Designing a minibinder for a clostridial FMN reductase

The target is FMN reductase [NAD(P)H] from Clostridia.

Target sequence: MNEVIKNIKARRSCREYIDTQISTEDLNEILECALCGPSGMNSQGCYYTAIQNKEVLQELNKAVKAVFREREDSRGFDEDYNFYYKAPTLVIVTAKKDYKYFYTDGAVGLENIFLAATSLGMGTCWINQLADTYDNPQVRKILDRCHIPSDFGVVGCAAIGYSARASVAPKRIQGRSLIVR

Starting binder: MSIIERIKSGTGSPDELRELIHAAFLEALEASGASDEEIAENFRRFQRLEFALFFSEDNSPDNLDNLIDFLRSLQ

Structure prediction before any mutation:
Amino acid sequence: MNEVIKNIKARRSCREYIDTQISTEDLNEILECALCGPSGMNSQGCYYTAIQNKEVLQELNKAVKAVFREREDSRGFDEDYNFYYKAPTLVIVTAKKDYKYFYTDGAVGLENIFLAATSLGMGTCWINQLADTYDNPQVRKILDRCHIPSDFGVVGCAAIGYSARASVAPKRIQGRSLIVR
Amino acid sequence: MSIIERIKSGTGSPDELRELIHAAFLEALEASGASDEEIAENFRRFQRLEFALFFSEDNSPDNLDNLIDFLRSLQ
Repeated sequence: MNEVIKNIKARRSCREYIDTQISTEDLNEILECALCGPSGMNSQGCYYTAIQNKEVLQELNKAVKAVFREREDSRGFDEDYNFYYKAPTLVIVTAKKDYKYFYTDGAVGLENIFLAATSLGMGTCWINQLADTYDNPQVRKILDRCHIPSDFGVVGCAAIGYSARASVAPKRIQGRSLIVR
Repeated sequence: MSIIERIKSGTGSPDELRELIHAAFLEALEASGASDEEIAENFRRFQRLEFALFFSEDNSPDNLDNLIDFLRSLQ
């Protein structure tokens, strides 16, 4: 089995990270892999904003929790709740809200991020809380300070870092592929 | 019993073994005083050894020994 196939099969969601930040060289490599994803009509409409500033990440967590409190979601009231699992890097995938390939192209770029980071010995996790909350003023203010244009939405995010524990493989539902011969 | 000795005993499920191996790796890294650069390099090396042990179709008996040798080299 070649290294690409091993990497795809080995990738797991990581929900606990050590504090060590990934290098700038490795982050740039991961971002280049994201940009290599195919796009609908070669439109290249997805953008990638990496946040490594701890204070910005903490402000994002506070803002997301404030939105959850307004929705009476129990996560907003949990002092220990951290939507990015305290990963030292968060990559935010954005595109114009009316971009025809918003979700599909963004998902392709995210998977490339996950596979590239895994190949570098890192753990990753798909983070959806910003995609769920970016239109709320509390969150939008911080995204604006991160230079994400007001007409852009969040497709999803990648939490990235070194894993603090082994990730358990999920049980996979069988029967989801068929070959018509 | 040390974490390495528990790993060598081979008792438990594959998921339990992976958890023990990961814990041993982090313990050895912490004890080594590794720099950020050394942490990055050792995570890449650890992952290749982990893949060989748990995801290889090659069932070489050396895969566990190679991983244990790596963990000891960090101490």

All structures and binding outcomes here are computed predictions, untested by experiment.

1. Q: Would you keep or drop the binder mutant E19I/Q47H? A: Either way; predicted binding hardly shifts, and the starting design remains the running best. I19 gives up a salt bridge to the target's R165, while H47 preserves the hydrogen bond to the backbone of target T118. That salt bridge appears dispensable, though small gains elsewhere may offset its loss.

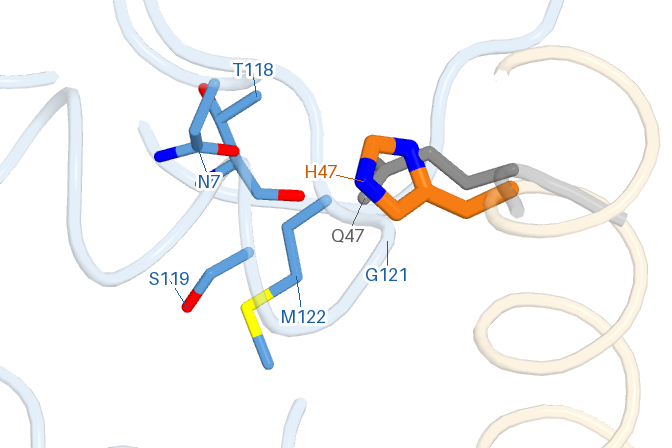
Q47H near target T118 and G121, with the old side chain gray, the new one orange and target residues blue. Each close-up shows one of several predicted models, with close polar atoms joined by dashes; the text counts only contacts that most of the models share.

2. Q: Relative to the running best, is I39D/F51Y a tighter or a looser binder? A: Looser, as predicted. D39 adds a hydrogen bond to the target's T20, and Y51 adds one to its N7 while still touching its A10. Polar groups must shed water to bind, which may cost more than these bonds repay.

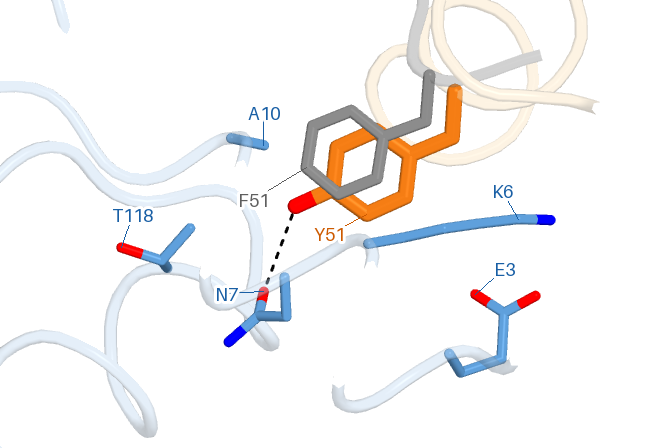
F51Y beside target K6, N7 and A10.

3. Q: Does H22V/L26I/D36H leave the target bound more firmly than the running best does? A: No, less firmly in the model. Valine cannot make H22's hydrogen bond to the backbone of target S163, while I26 and H36 keep their contacts with target A164 and T20. Valine and isoleucine are also poorer helix formers than leucine, but no single cause is isolated.

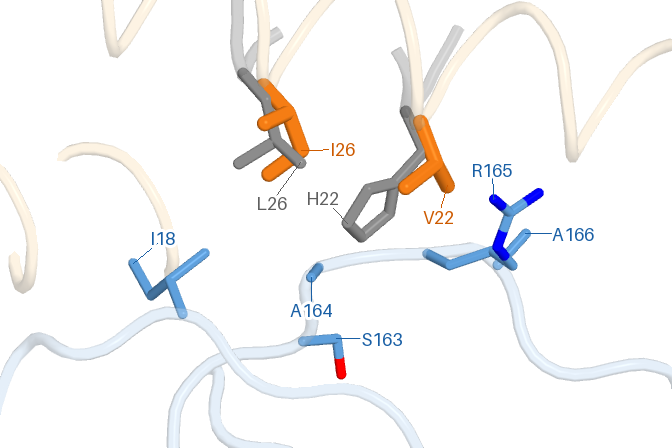
H22V and L26I along target S163 to A166.

4. Q: Does I39T/F43Y cost us anything in binding? A: No cost; predicted binding holds, and the running best stands. T39 still rests against the target's T20. Y43 keeps an aromatic ring against target I18 and Y162 and bonds to the backbone of target S163, but the binder's H22 loses its own bond there, so the exchange may cancel out.

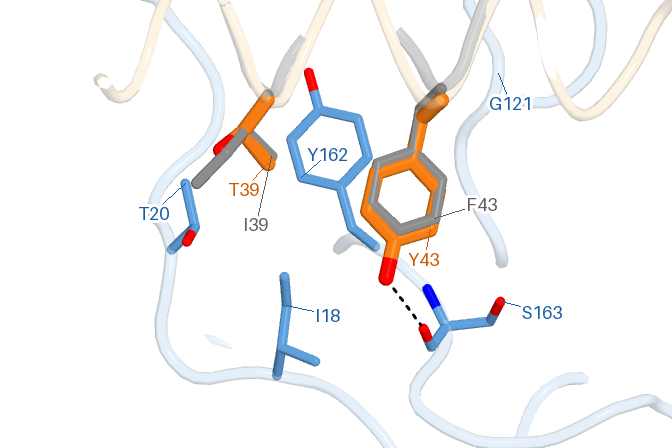
F43Y and I39T near target I18, T20, Y162 and S163.

5. Q: Does R44F/Q47V/F55L leave binding intact? A: No, it greatly impairs predicted binding, and the model cannot place the binder reliably. The mutations remove the side chains that formed a salt bridge with target D26, bonded to the backbone of target T118 and leaned on target R12. Losing these together plausibly leaves the binder's third helix poorly anchored.

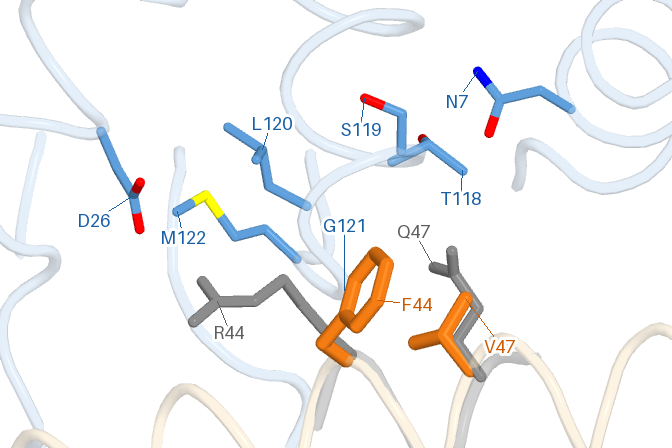
R44F and Q47V, laid onto the earlier design's pose, near target D26, T118 and L120.

6. Q: Would you keep or drop A40R/A52D? A: Keep it; predicted binding improves, and this mutant becomes the running best. A40 only grazed the target's Y162, whereas R40 lies against its Y162 and S23 and hydrogen-bonds to its Q21 backbone. D52 forms a salt bridge with target K6, despite the like charge of target E3 nearby. Both mutations put underused positions to work, probably outweighing the loss of binder R18's bond to target S167.

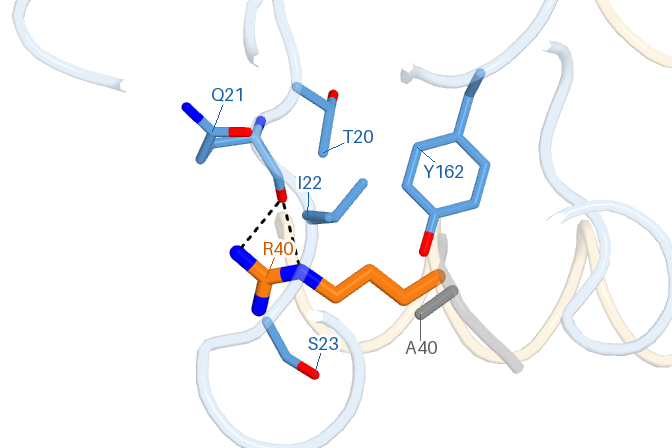
A40R beside target Q21, S23 and Y162.

7. Q: Compared with the new running best, is R18A/H22N tighter or looser? A: Looser, by prediction. A18 has no lasting contact with the target, and N22 touches target A166 but lacks histidine's hold on target S163 and R165. Removing R18 from beside the target's positively charged R12 might seem helpful, but any relief apparently fails to make up for the shorter side chains.

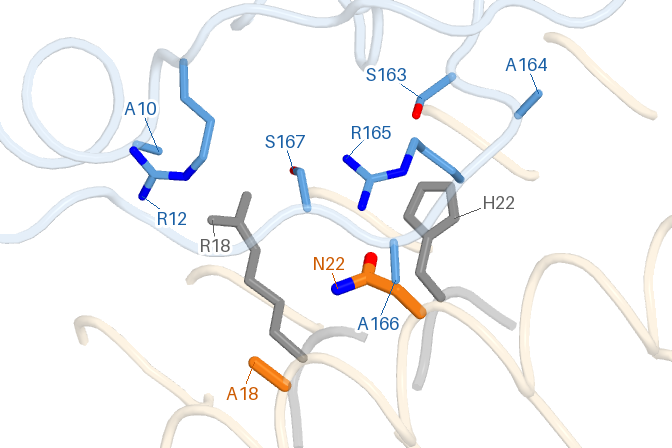
H22N and R18A near target R12 and S163 to S167.

8. Q: Is the target held more firmly with L26M/E57S? A: No, about as firmly in the prediction, so neither mutation is carried forward. M26 only brushes target I18, S163 and A164, where leucine sat against A164. S57, in a binder loop, adds a hydrogen bond to the backbone of target M1. A small loss and a small gain may balance.

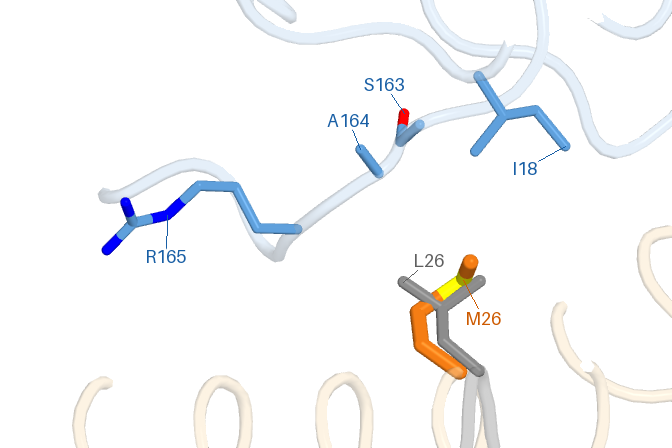
L26M near target I18, S163 and A164.

9. Q: Is there a binding cost to E19I/H22N/Q47R? A: No; computed binding holds, and the running best is unchanged. N22 again gives up the bond to target S163, while I19 settles against target V168. R47 keeps the bond to the target's T118 backbone and reaches its M122 backbone too. Arginine's long reach and hydrogen-bond donors suit backbone carbonyls, and may compensate for losing histidine.

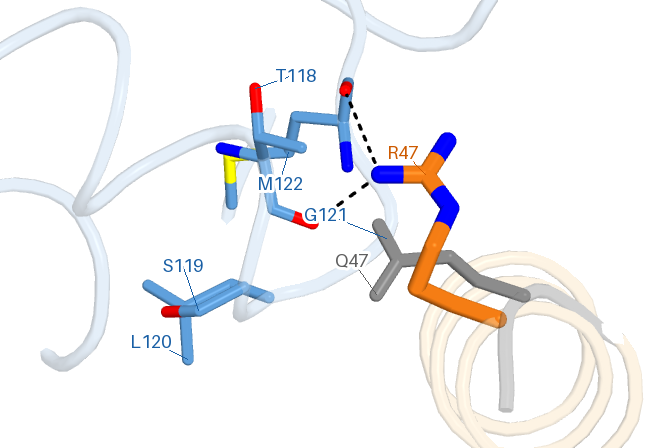
Q47R beside target T118, G121 and M122.

10. Q: Does binding stay intact with R18G/R44N/F51Y? A: No, predicted binding is impaired. N44 loses the salt bridge to target D26 and scarcely reaches target L120, and glycine at 18 may loosen its helix. Y51 again bonds to target N7, and again belongs to a weaker mutant, though its own share is unclear.

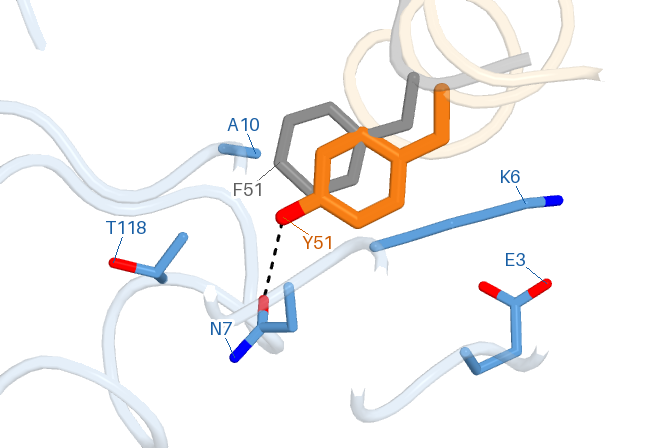
F51Y near target K6, N7, A10 and T118.

11. Q: Would you keep or drop R18A/H22N/P61E? A: Drop it; predicted binding suffers. Position 61 makes no lasting contact with the target as either residue, so this largely repeats mutant 7, with A18 out of reach and N22 touching only target A166. Since H22N was tolerated in mutant 9, suspicion falls on R18A, although Q47R may have masked a cost there.

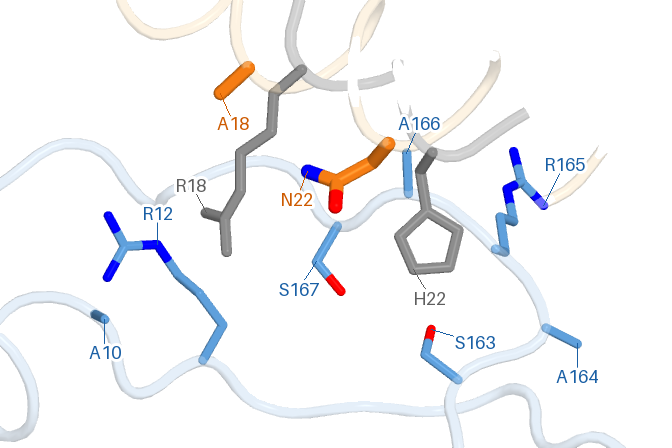
H22N and R18A near target A10, R12 and A166.

12. Q: Against the running best, is S2T/N42H/Q47R tighter or looser? A: Neither; predicted affinity is about the same, and the mutant is set aside. Binder positions 2 and 42 form no persistent target contacts before or after. R47 again bonds to the backbones of target T118 and M122, which suggests that arginine fits here but adds little by itself.

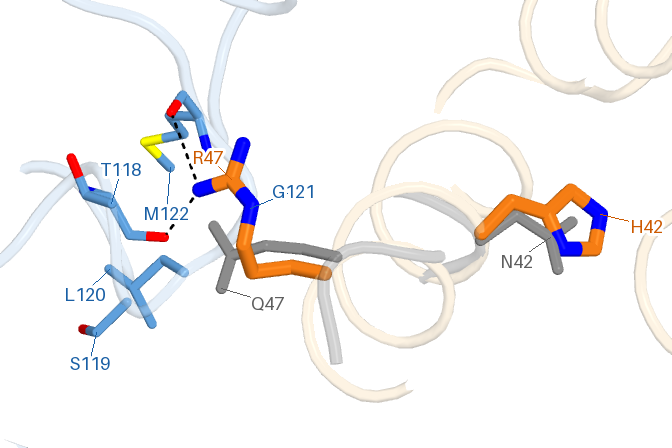
Q47R and N42H, with target T118 to M122.

13. Q: Does R40N/F43Y grip the target more firmly? A: No, less firmly in the model. N40 hydrogen-bonds to the target's Y162 but no longer reaches its Q21 backbone or S23. Y43 makes the same contacts as in mutant 4, where it was tolerated, so the shorter side chain at 40 is the likelier cause.

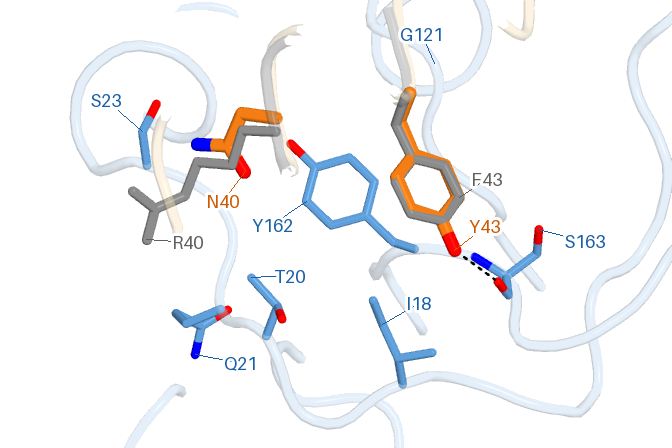
R40N and F43Y near target I18, Q21, Y162 and S163.

14. Q: Does R40S/R44Y/F55Y cost anything in binding? A: Yes, predicted binding drops, and the binder shifts on the target. S40 offers only a hydrogen bond to target Y162. Y44 touches target L120 but cannot form a salt bridge with target D26, and Y55 moves from target K6, K9 and A10 to R12. With so much rearranged, blame cannot be assigned to one mutation.

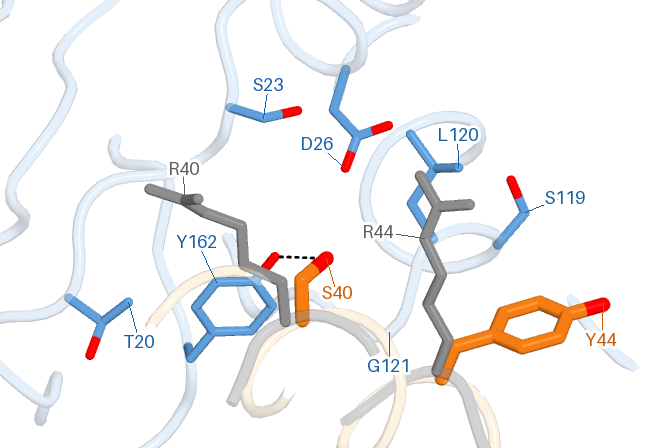
R40S and R44Y near target D26, L120 and Y162.

15. Q: Does I39K/R40I/F55W leave binding intact? A: No, it weakens computed binding. K39 makes only glancing contact with target T20, and W55 keeps target K9 and A10 but loses K6. I40 still meets target Y162 but has no side-chain donor for the target's Q21 backbone, hinting that nonpolar contact alone is not enough at 40.

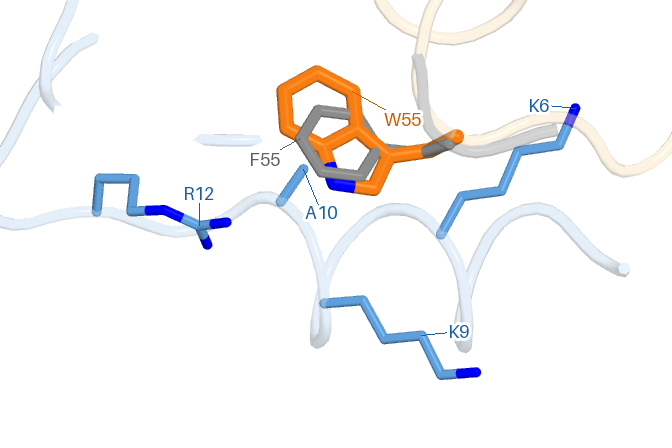
F55W beside target K6, K9 and A10.

16. Q: Would you keep or drop R44F/F51W/D52N? A: Either way; predicted binding barely moves, and the running best stays. F44 and N52 give up the salt bridges to target D26 and K6. However, W51 spreads over target K6, N7 and A10, and the binder's R48 gains a salt bridge to target E3, perhaps freed by removing D52's charge. These gains may compensate, and R44F need not cause the collapse seen in mutant 5.

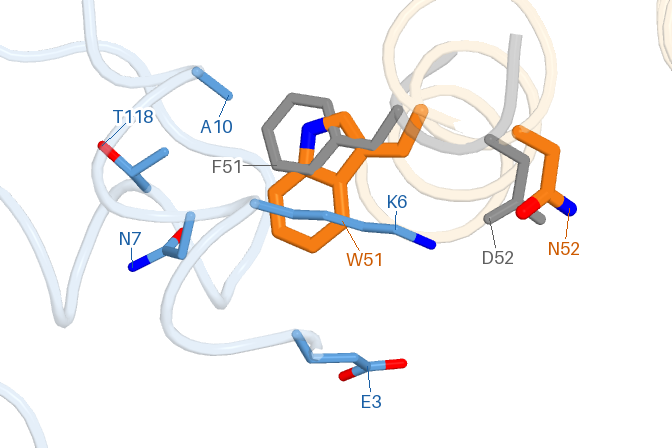
F51W and D52N near target E3, K6, N7 and A10.

17. Q: Relative to the running best, is R40E/F55L tighter or looser? A: Looser, as computed. E40 loses arginine's contacts and puts a negative charge near the target's D26, where repulsion is likely. L55 retains only target A10 from the patch of K6, K9 and A10 that the phenylalanine ring covered. Either mutation could contribute.

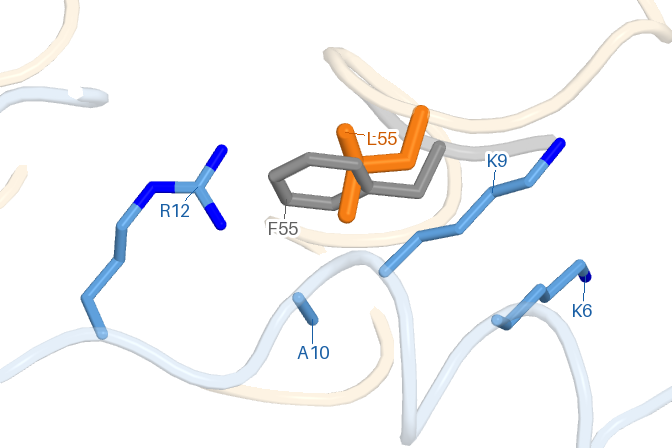
F55L beside target K6, K9 and A10.

18. Q: Does H22N/Q47R/F51L leave the target bound more firmly? A: Yes, more firmly in the prediction, making this the running best. N22 touches target A166, R47 bonds to the target's T118 and M122 backbones, and L51 trades target A10 and T118 for K6. The binder's D15 gains a salt bridge to target R12, and its R18 bonds to the backbone of target A10. Mutant 9 shared H22N and Q47R without improving, so the smaller leucine may let the binder settle better, though that mutant also carried E19I.

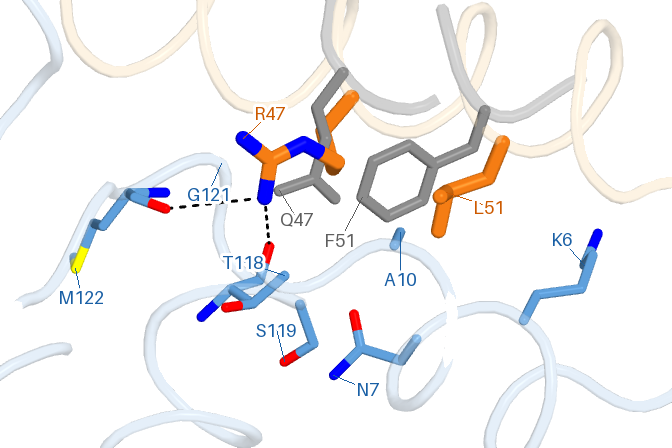
Q47R and F51L near target K6, A10, T118 and M122.

The overall best is mutant 18, which carries H22N, A40R, Q47R, F51L and A52D. Its modelled interface is confident, and it is predicted to bind far better than the starting design.

Final binder: MSIIERIKSGTGSPDELRELINAAFLEALEASGASDEEIRENFRRFRRLELDLFFSEDNSPDNLDNLIDFLRSLQ

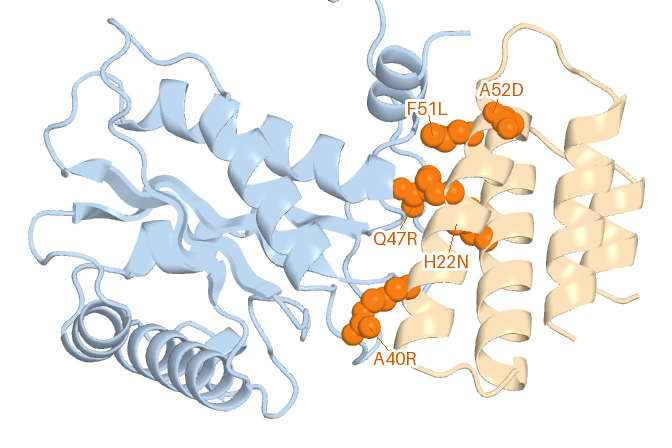
The final complex, with the target pale blue, the binder pale orange and side chains that differ from the start as orange spheres.

What does this target want? The predictions favor long hydrogen-bond donors on the binder's third helix. Arginine at 40 has the best support: it spans target Q21, S23 and Y162, and every mutant that replaced it fared worse, though always alongside other mutations. Position 47 appears to need a donor for the target's T118 backbone, with glutamine, histidine and arginine all serving. R44 and D52 complement target D26 and K6, but seem replaceable when other contacts compensate.

For packing, the predictions favor an aromatic ring at 43 against target I18 and Y162, phenylalanine at 55 over target K6, K9 and A10, and a nonpolar residue at 51, with leucine in the best design. Isoleucine or threonine at 39 suits target T20. On the binder's second helix, they favor keeping R18 beside target A10 and D15 paired with target R12, while 22 can be histidine or, in combination with R47, asparagine.

The changes to avoid, judging from combined mutations, are shortening R18 or R40, putting a negative charge at 40 or any charge at 39, using tyrosine at 51, and replacing 44, 47 and 55 together with nonpolar side chains. An added hydrogen bond does not by itself ensure better predicted binding.